Biochemist: The target is a DUF4019 domain-containing protein from Bacteroidota: MKKILLLSLLTFLTHYSYCQSTPESIVAEFFKEYPKGPAKAVETLYATNPWSTRNRDGIEQIKSEVNKLTLDYVGKYHGYEPITKRHAGNSFALHSYLVRYDRQPLRFTFEFYKADDKWIVYAFKFDSNIDDELEESAKLNYFSSEPK

The starting antibody Fv, numbered sequentially along each chain, is: VH: EVQLQESGPSLVKPSQTLSLTCSVTGDSIDGTFWSWIRKFPGNKLEYMGYIFSDRLPAYHPSLKSRISITRDTSKNQHYLQLSSVTTEDTATYYCANDSELYWGEGTLVTVSA VL: DIVLTQSPATLSVTPGDSVSLSCRASQSVDRSVHWYQQKSHESPRLLIKYGTTRESGIPSRFSGSGSGTDFTLSINSVETEDFGMYFCQQDFSAPDTFGGGTKLEIK

In silico complex, binder last:
């Protein structure tokens, strides 16, 4: 009885994971592939979105840009950690991550959309503005005033 | 209608430092990749290095000991310095945006005694 | 560094001829090859980006093809304004590299 129920639950969980991706699982796969080839990781990321070929030039640009994050420029990649998650309703999500390199961090931002029952990548970008934002945040906290 | 304009001396003596400025109008230099490229007599192009909106640039290995690329976001300018120049550094120097693939007008720099 | 080999070095044609310029990479650069035209005393003008995409404002007689290691710039019915130098660039793997150029000249 319990073994039969456990096997059925395991089969269901395996089927569920294979058929449905979450924003978190898409990000985890991206960062698993990233150190093997950043441009390929971006290509695979956008492969979740069947409409992405309408913006082929934009995808190629970001692939070229991530390939410039070289050992000589940022140092070795050491992993990622979440900064924030935001959503608009249940169908649009923004997840940002601190990406650690020897020389400096970068922020990777992913946007996801679920029109029906499947999450796809809507947008991906990176920037180096974390320190300016933290400095601004520290001023707000200290003086209890809002920046412009 | 982004425009890039190189400026600096057209003649530099051997052993001196070549200093060039790239002035950008119609776009901010923050948030994209900016580079310096030179074209030698005989039409050979060399990618010298780049900077993304952070504190450290990346350089071509052959220039690493002599090159400096810096920026000033408040003036919307980025800069090239190449030290210990020789006559082999005579070239037309371009600044460029690597992300959107547009180039400045270029400036000829001659290294001559 | 990825070596880009352009051929031929010089191409002599009359206006109205159709031509093809080759750019071969020493290893795969995916789609990340860009084609430029440079006339005397001018800056490089982007023609084709990412192997096949014609830049806005570029005449339709210019087209690009290829991926991986072999790329071609085609000019259908060369016009007198097309004479000059043509360069390919790869930005797939740092450092960016350029081909040696093809000079398109009047016969």
């Amino acid at each position: 009885m319990k073994k039969i129920l456990l096997l059925s639950l395991l089969t269901f969980l395996t089927h569920y994971s294979y058929c449905q991706s979450t924003p978190e699982s898409i990000v985890a796969e991206f960062f698993k592939e990233y150190p093997k080839g950043p441009a390929k990781a971006v290509e695979t990321l956008y492969a979740t979105n069947p409409w992405s070929t309408r913006n082929r030039d934009g995808i190629e640009q970001i692939k070229s840009e991530v390939n410039k994050l070289t050992l000589d420029y940022v140092g070795k990649y050491h992993g990622y950690e979440p900064i924030t998650k935001r959503h608009a309703g249940n169908s649009f999500a923004l997840h940002s991550y601190l990406v650690r390199y020897d020389r400096q961090p970068l922020r990777f931002t992913f946007e996801f959309y679920k029109a029906d029952d499947k999450w796809i990548v809507y947008a991906f970008k990176f920037d180096s503005n974390i320190d300016d934002e933290l400095e601004e945040s520290a001023k707000l906290n200290y003086f209890s005033s809002e920046p412009k | 209608e982004v425009q890039l304009q190189e400026s600096g001396p057209s003649l530099v003596k051997p052993s001196q430092t070549l200093s060039l400025t790239c002035s950008v109008t119609g776009d901010s230099i923050d948030g994209t990749f900016w580079s310096w490229i030179r074209k030698f007599p005989g039409n050979k192009l060399e990618y010298m290095g780049y900077i993304f909106s952070d504190r450290l640039p990346a350089y071509h290995p052959s220039l690493k000991s002599r090159i400096s690329i810096t920026r000033d976001t408040s003036k919307n300018q980025h800069y090239l310095q190449l030290s210990s120049v020789t006559t082999e550094d005579t070239a037309t120097y371009y600044c460029a945006n690597d992300s959107e693939l547009y180039w400045g007008e270029g400036t000829l720099v001659t290294v001559s005694a | 560094d990825i070596v880009l080999t352009q051929s031929p070095a010089t191409l002599s044609v009359t206006p109205g001829d159709s031509v093809s310029l080759s750019c071969r990479a020493s290893q795969s650069v995916d789609r990340s090859v860009h084609w430029y035209q440079q006339k005397s005393h001018e800056s490089p003008r982007l023609l084709i980006k990412y192997g096949t995409t014609r830049e806005s404002g570029i005449p339709s007689r210019f087209s690009g093809s290829g991926s991986g290691t072999d790329f071609t710039l085609s000019i259908n019915s060369v016009e007198t304004e097309d004479f000059g130098m043509y360069f390919c660039q790869q930005d797939f793997s740092a450092p960016d590299t350029f081909g040696g150029g093809t000079k398109l000249e009047i016969k």

Structural biologist: Every structure and outcome here is computed, not measured.

Biochemist: The first step is heavy-chain p.Phe33Leu, in CDR-H1, where the ring rests against target Glu65, Lys68 and Phe126. Would this swap count as affinity-maturing?

Structural biologist: No, it sharply erodes predicted affinity. No reliable pose emerges, so I can only infer that leucine cannot replace the ring's broad surface.

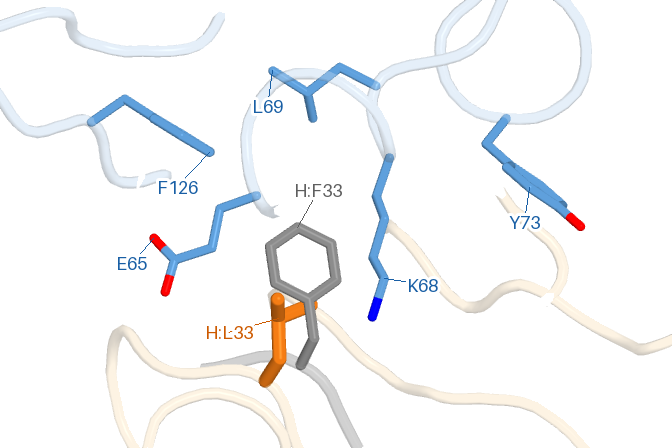
Heavy-chain p.Phe33Leu, with the old side chain gray, the new one orange, and target Glu65, Lys68 and Phe126 blue. Throughout, dashed lines are the polar contacts of just the one model drawn; the text counts only contacts that most of the models share.

Biochemist: Light-chain Tyr50, in CDR-L2, lies against target Asp57, Glu60 and Gln61. True or false: p.Tyr50Asn would boost affinity.

Structural biologist: False; predicted affinity stays level. Asparagine touches target Glu60 and hydrogen-bonds to Asp57, perhaps offsetting the lost ring.

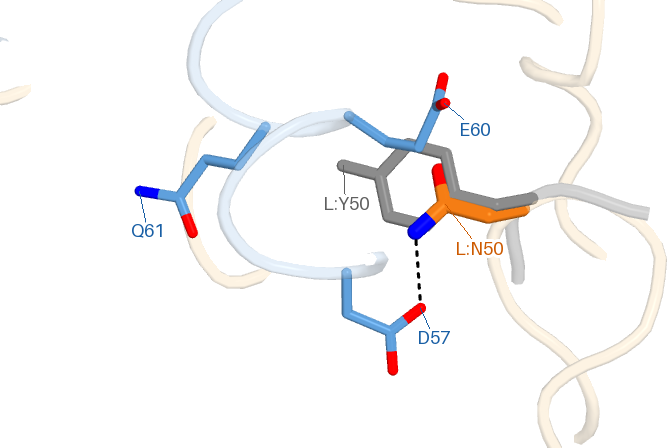
Light-chain p.Tyr50Asn with target Asp57, Glu60 and Gln61.

Biochemist: Heavy-chain Asp98, in CDR-H3, forms a salt bridge with target Lys68. Any binding benefit from p.Asp98Tyr?

Structural biologist: None. It's a predicted liability. Tyrosine touches that lysine and hydrogen-bonds to it, but a neutral partner apparently cannot replace the negative charge.

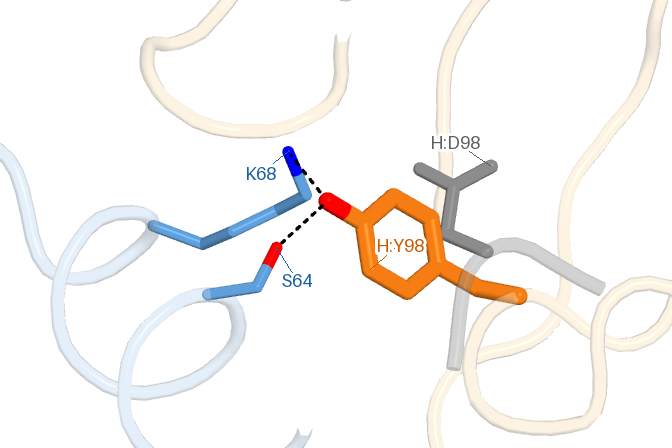
Heavy-chain p.Asp98Tyr with target Ser64 and Lys68.

Biochemist: Next door, heavy-chain Ser99 touches target Gln61 and hydrogen-bonds to Glu65. Would p.Ser99Pro likely compromise the binder's hold?

Structural biologist: Yes, the predicted hold weakens greatly. The pose is too uncertain to interpret, though proline lacks both the hydroxyl and the backbone NH that let serine donate hydrogen bonds.

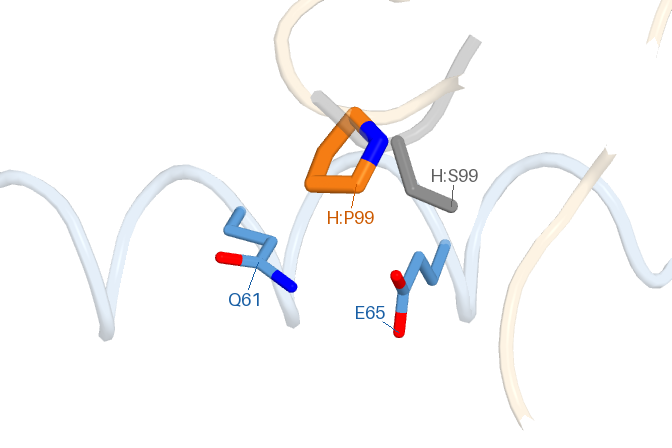
Heavy-chain p.Ser99Pro with target Gln61 and Glu65.

Biochemist: Heavy-chain Leu56, in CDR-H2, contacts target Arg103, and its backbone hydrogen-bonds to target Tyr73. In what direction, if any, would p.Leu56Tyr move binding?

Structural biologist: No direction; predicted binding stays put. Tyrosine keeps both contacts, so its extra bulk seems to add little.

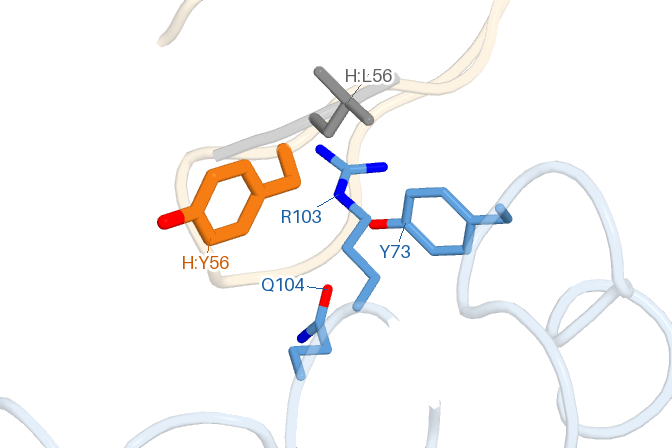
Heavy-chain p.Leu56Tyr with target Tyr73, Arg103 and Gln104.

Biochemist: Light-chain Arg31, in CDR-L1, forms a salt bridge with target Glu60 but sits near the target's positive Arg56 and Lys63. I'm tempted to drop p.Arg31Leu. Would I miss a better binder?

Structural biologist: No, drop it; modelled binding declines. Leucine still touches target Glu60, but losing the bridge probably costs more than relieving the repulsion saves.

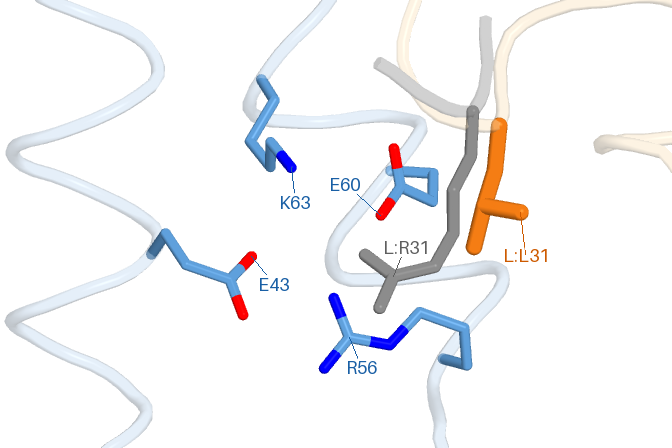
Light-chain p.Arg31Leu with target Arg56, Glu60 and Lys63.

Biochemist: Its neighbour, light-chain Ser32, only grazes target Glu60. Would p.Ser32Arg be an affinity-maturing swap?

Structural biologist: No, it erodes computed affinity. Arginine gains a salt bridge to target Glu60 but presses against target Lys63, which loses its bridge to light-chain Asp30. Repulsion and disturbed neighbours likely outweigh the new pairing.

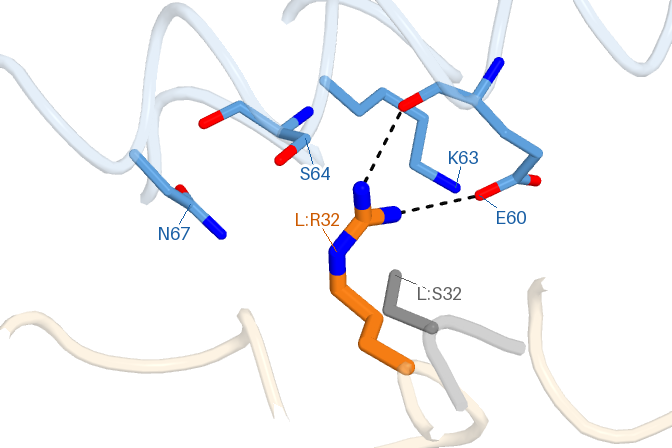
Light-chain p.Ser32Arg with target Glu60, Lys63 and Ser64.

Biochemist: In the same loop, light-chain Asp30 pairs with target Lys63 while lying near target Glu60. True or false: p.Asp30Ser would boost affinity.

Structural biologist: True, predicted affinity goes up, and this becomes the incumbent. Serine hydrogen-bonds to both residues, and a neutral hydroxyl plausibly suits their opposite charges better than a carboxylate that repels one. New salt bridges elsewhere, including light-chain Arg31 to target Asp57, may contribute.

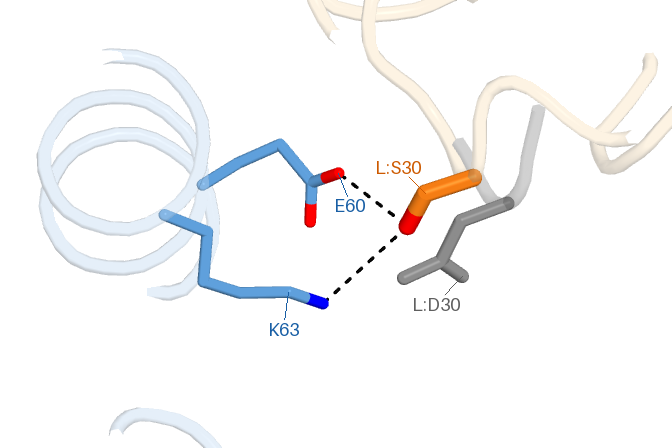
Light-chain p.Asp30Ser with target Glu60 and Lys63.

Biochemist: On that incumbent, heavy-chain Asp54 in CDR-H2 hardly reaches target Ser128. Any binding benefit from p.Asp54Thr?

Structural biologist: No predicted benefit, no harm. Threonine settles against target Ser128 and hydrogen-bonds to Tyr73. The added contacts don't explain the flat result, and aspartate stays.

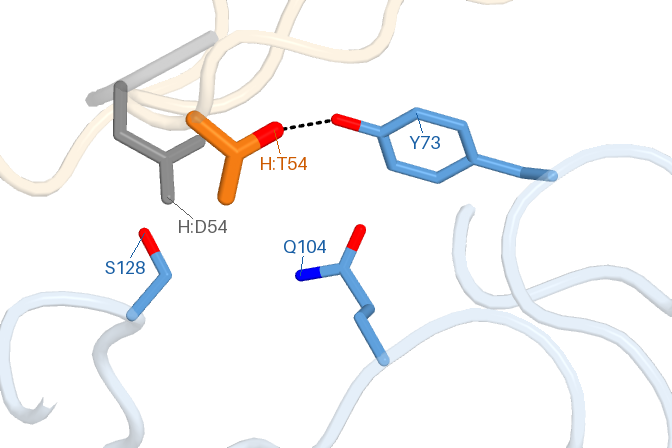
Heavy-chain p.Asp54Thr with target Tyr73, Gln104 and Ser128.

Biochemist: Light-chain Asp96, in CDR-L3, makes another salt bridge to target Lys68. Would p.Asp96Glu likely compromise the hold?

Structural biologist: Unlikely; the modelled hold stays about the same. Glutamate keeps the bridge, suggesting that charge matters more than length here.

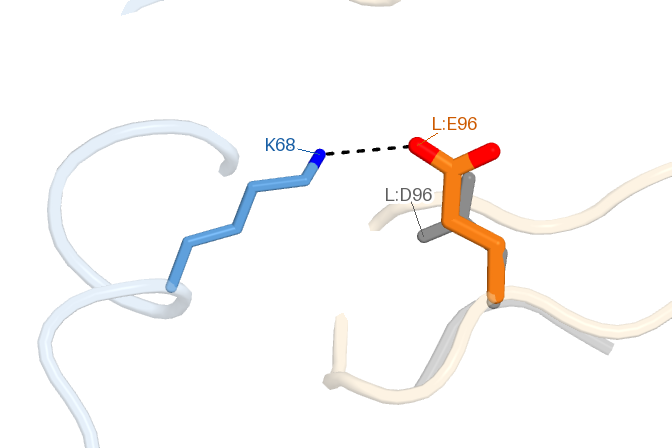
Light-chain p.Asp96Glu with target Lys68.

Biochemist: Also in CDR-L3, light-chain Asp91 hydrogen-bonds through its backbone to target Ser64. Which way, if any, would p.Asp91Asn move binding?

Structural biologist: Upward, in the prediction, so the swap joins the incumbent. The backbone bond persists, leaving no direct explanation. Elsewhere, heavy-chain Glu100 gains a hydrogen bond to target Gln61, and the heavy-chain Ser53 backbone gains one to target Tyr73, while other contacts lapse. Removing a charge with no salt bridge to the target may make burial less costly.

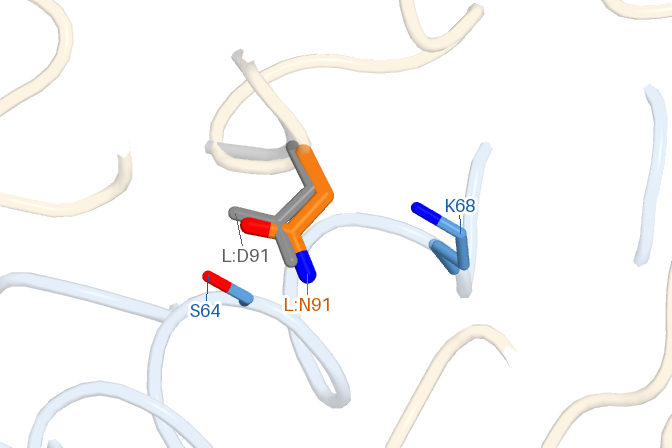
Light-chain p.Asp91Asn with target Ser64 and Lys68.

Biochemist: Light-chain Thr53, in CDR-L2, hydrogen-bonds to target Asp57. Would dropping p.Thr53Gly from the panel mean missing a better binder?

Structural biologist: No, drop it; predicted binding falls below the incumbent's. Glycine scarcely reaches that aspartate, and the missing hydroxyl is the likely cost.

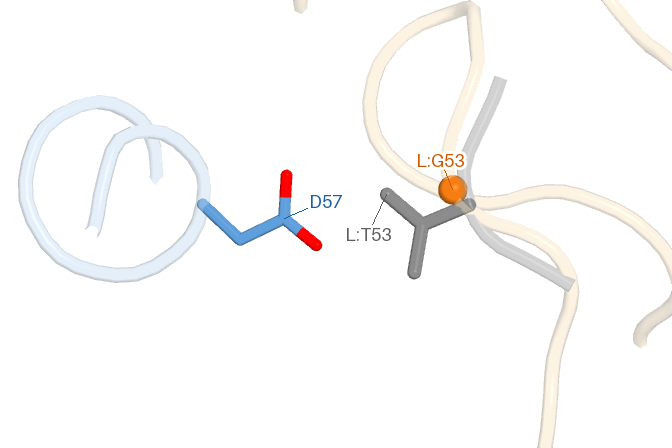
Light-chain p.Thr53Gly with target Asp57.

Biochemist: Heavy-chain Phe52, in CDR-H2, lies across target Tyr73, Phe126, Asp127 and Ser128, its backbone hydrogen-bonding to that tyrosine. Would p.Phe52Leu mature affinity?

Structural biologist: No, predicted affinity stays flat. Leucine keeps the backbone bond and contact with both target rings, which may be the part that matters.

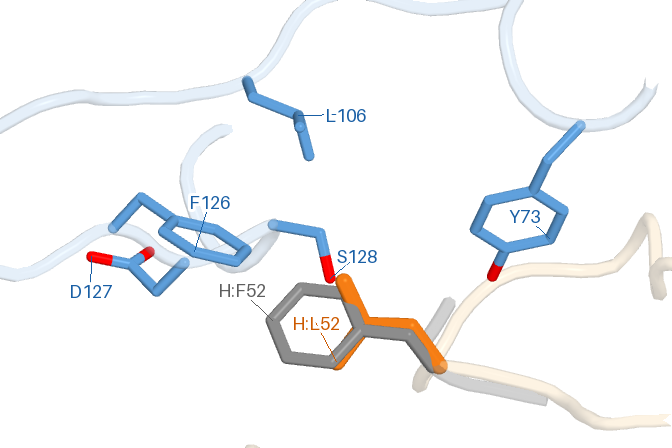
Heavy-chain p.Phe52Leu with target Tyr73, Phe126, Asp127 and Ser128.

Biochemist: Light-chain Ala94, in CDR-L3, just brushes target Asn67 and Thr70. True or false: p.Ala94Gln would raise affinity.

Structural biologist: False; computed affinity stays level. Glutamine reaches target Lys68 and Thr70, but the cost of ordering a flexible side chain may cancel any gain.

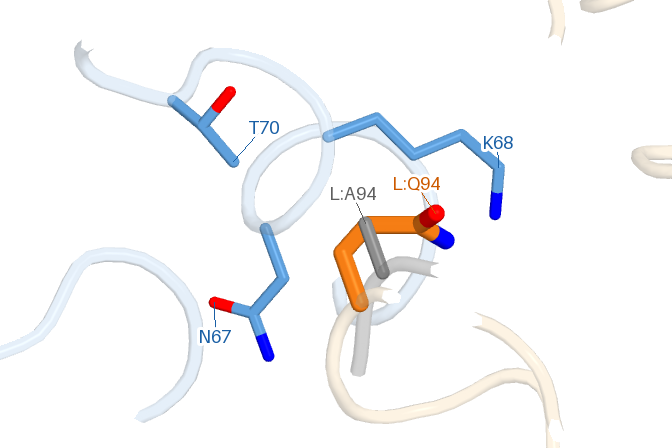
Light-chain p.Ala94Gln with target Asn67, Lys68 and Thr70.

Biochemist: Heavy-chain Tyr50, in CDR-H2, leans on target Lys68 and Tyr73 and hydrogen-bonds to the lysine's backbone. Any benefit from p.Tyr50His?

Structural biologist: Neither benefit nor harm is predicted. Histidine still leans on the lysine but loses the other two contacts, suggesting that they contribute little. The incumbent stands.

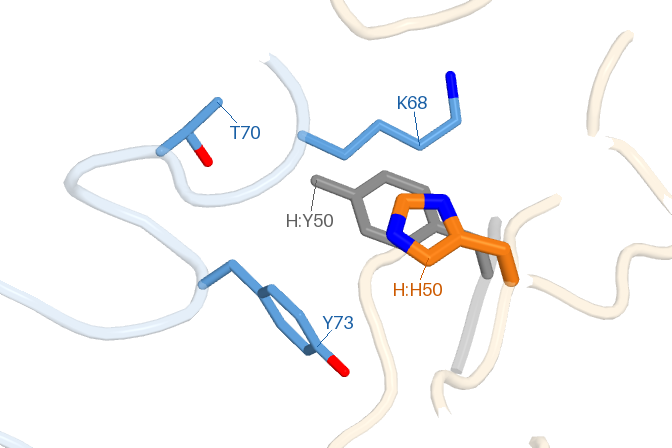
Heavy-chain p.Tyr50His with target Lys68, Thr70 and Tyr73.

Biochemist: This step revisits heavy-chain p.Ser99Pro on the current incumbent, where the serine still hydrogen-bonds to target Glu65. Would it compromise the hold here?

Structural biologist: Yes, the predicted hold weakens. This time there is a pose: proline sits against target Gln61 and Glu65 without the hydrogen bond. Bonds from heavy-chain Glu100 to target Gln61 and from light-chain Ser32 to target Ser64 also vanish. A lost donor and a constrained loop could explain both proline results.

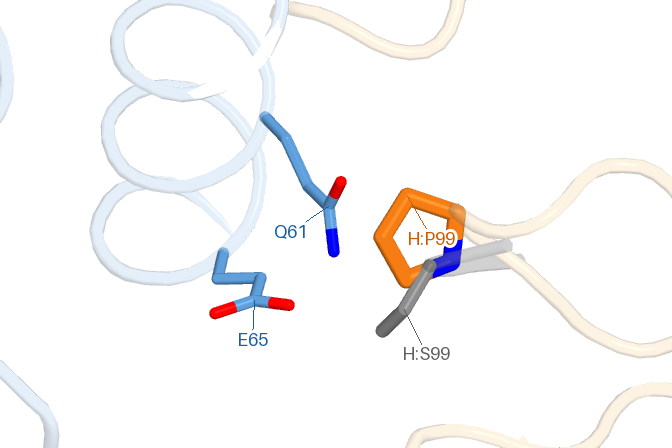
Heavy-chain p.Ser99Pro beside target Gln61 and Glu65.

Biochemist: Which design comes out best overall?

Structural biologist: The one carrying light-chain p.Asp30Ser and p.Asp91Asn. It is predicted to bind far better than the start, with moderate confidence in its modelled interface. Its sequence is: VH: EVQLQESGPSLVKPSQTLSLTCSVTGDSIDGTFWSWIRKFPGNKLEYMGYIFSDRLPAYHPSLKSRISITRDTSKNQHYLQLSSVTTEDTATYYCANDSELYWGEGTLVTVSA VL: DIVLTQSPATLSVTPGDSVSLSCRASQSVSRSVHWYQQKSHESPRLLIKYGTTRESGIPSRFSGSGSGTDFTLSINSVETEDFGMYFCQQNFSAPDTFGGGTKLEIK

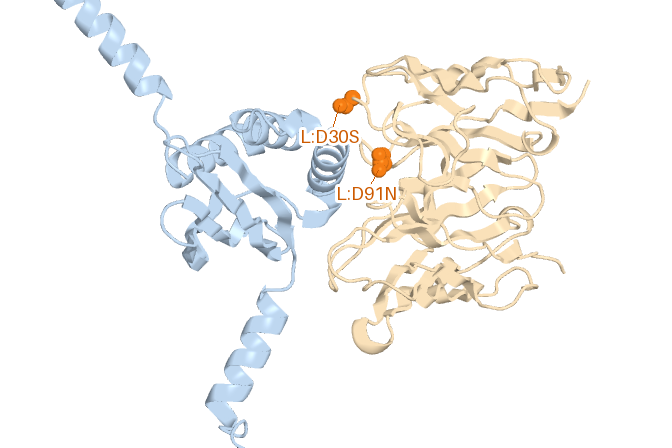
The final complex, with the target pale blue, the binder pale orange, and the side chains from light-chain p.Asp30Ser and p.Asp91Asn as orange spheres.

Biochemist: So what does this target want from a binder?

Structural biologist: The predictions favor carefully placed charge along the target's helical stretch from Asp57 to Lys68. Target Lys68 takes acidic partners at heavy-chain 98 and light-chain 96, where either acid serves, and light-chain 31 prefers arginine to leucine near target Glu60. Neutral polar residues do better than aspartate at two light-chain positions: serine at 30, between opposite target charges, and asparagine at 91, beside target Ser64.

They also favor keeping the aromatic ring at heavy-chain 33, and small hydrogen-bond donors at heavy-chain 99 and light-chain 53, facing target Glu65 and Asp57 respectively. Heavy-chain 52 accepts either phenylalanine or leucine against target Tyr73 and Phe126. Heavy-chain 50, 54 and 56 and light-chain 50 and 94 each tolerate the one alternative tried, without predicted gain.

They disfavor proline at heavy-chain 99 and arginine at light-chain 32, close to target Lys63. Added contacts alone are a poor guide here: both predicted gains come from removing a negative charge without adding bulk.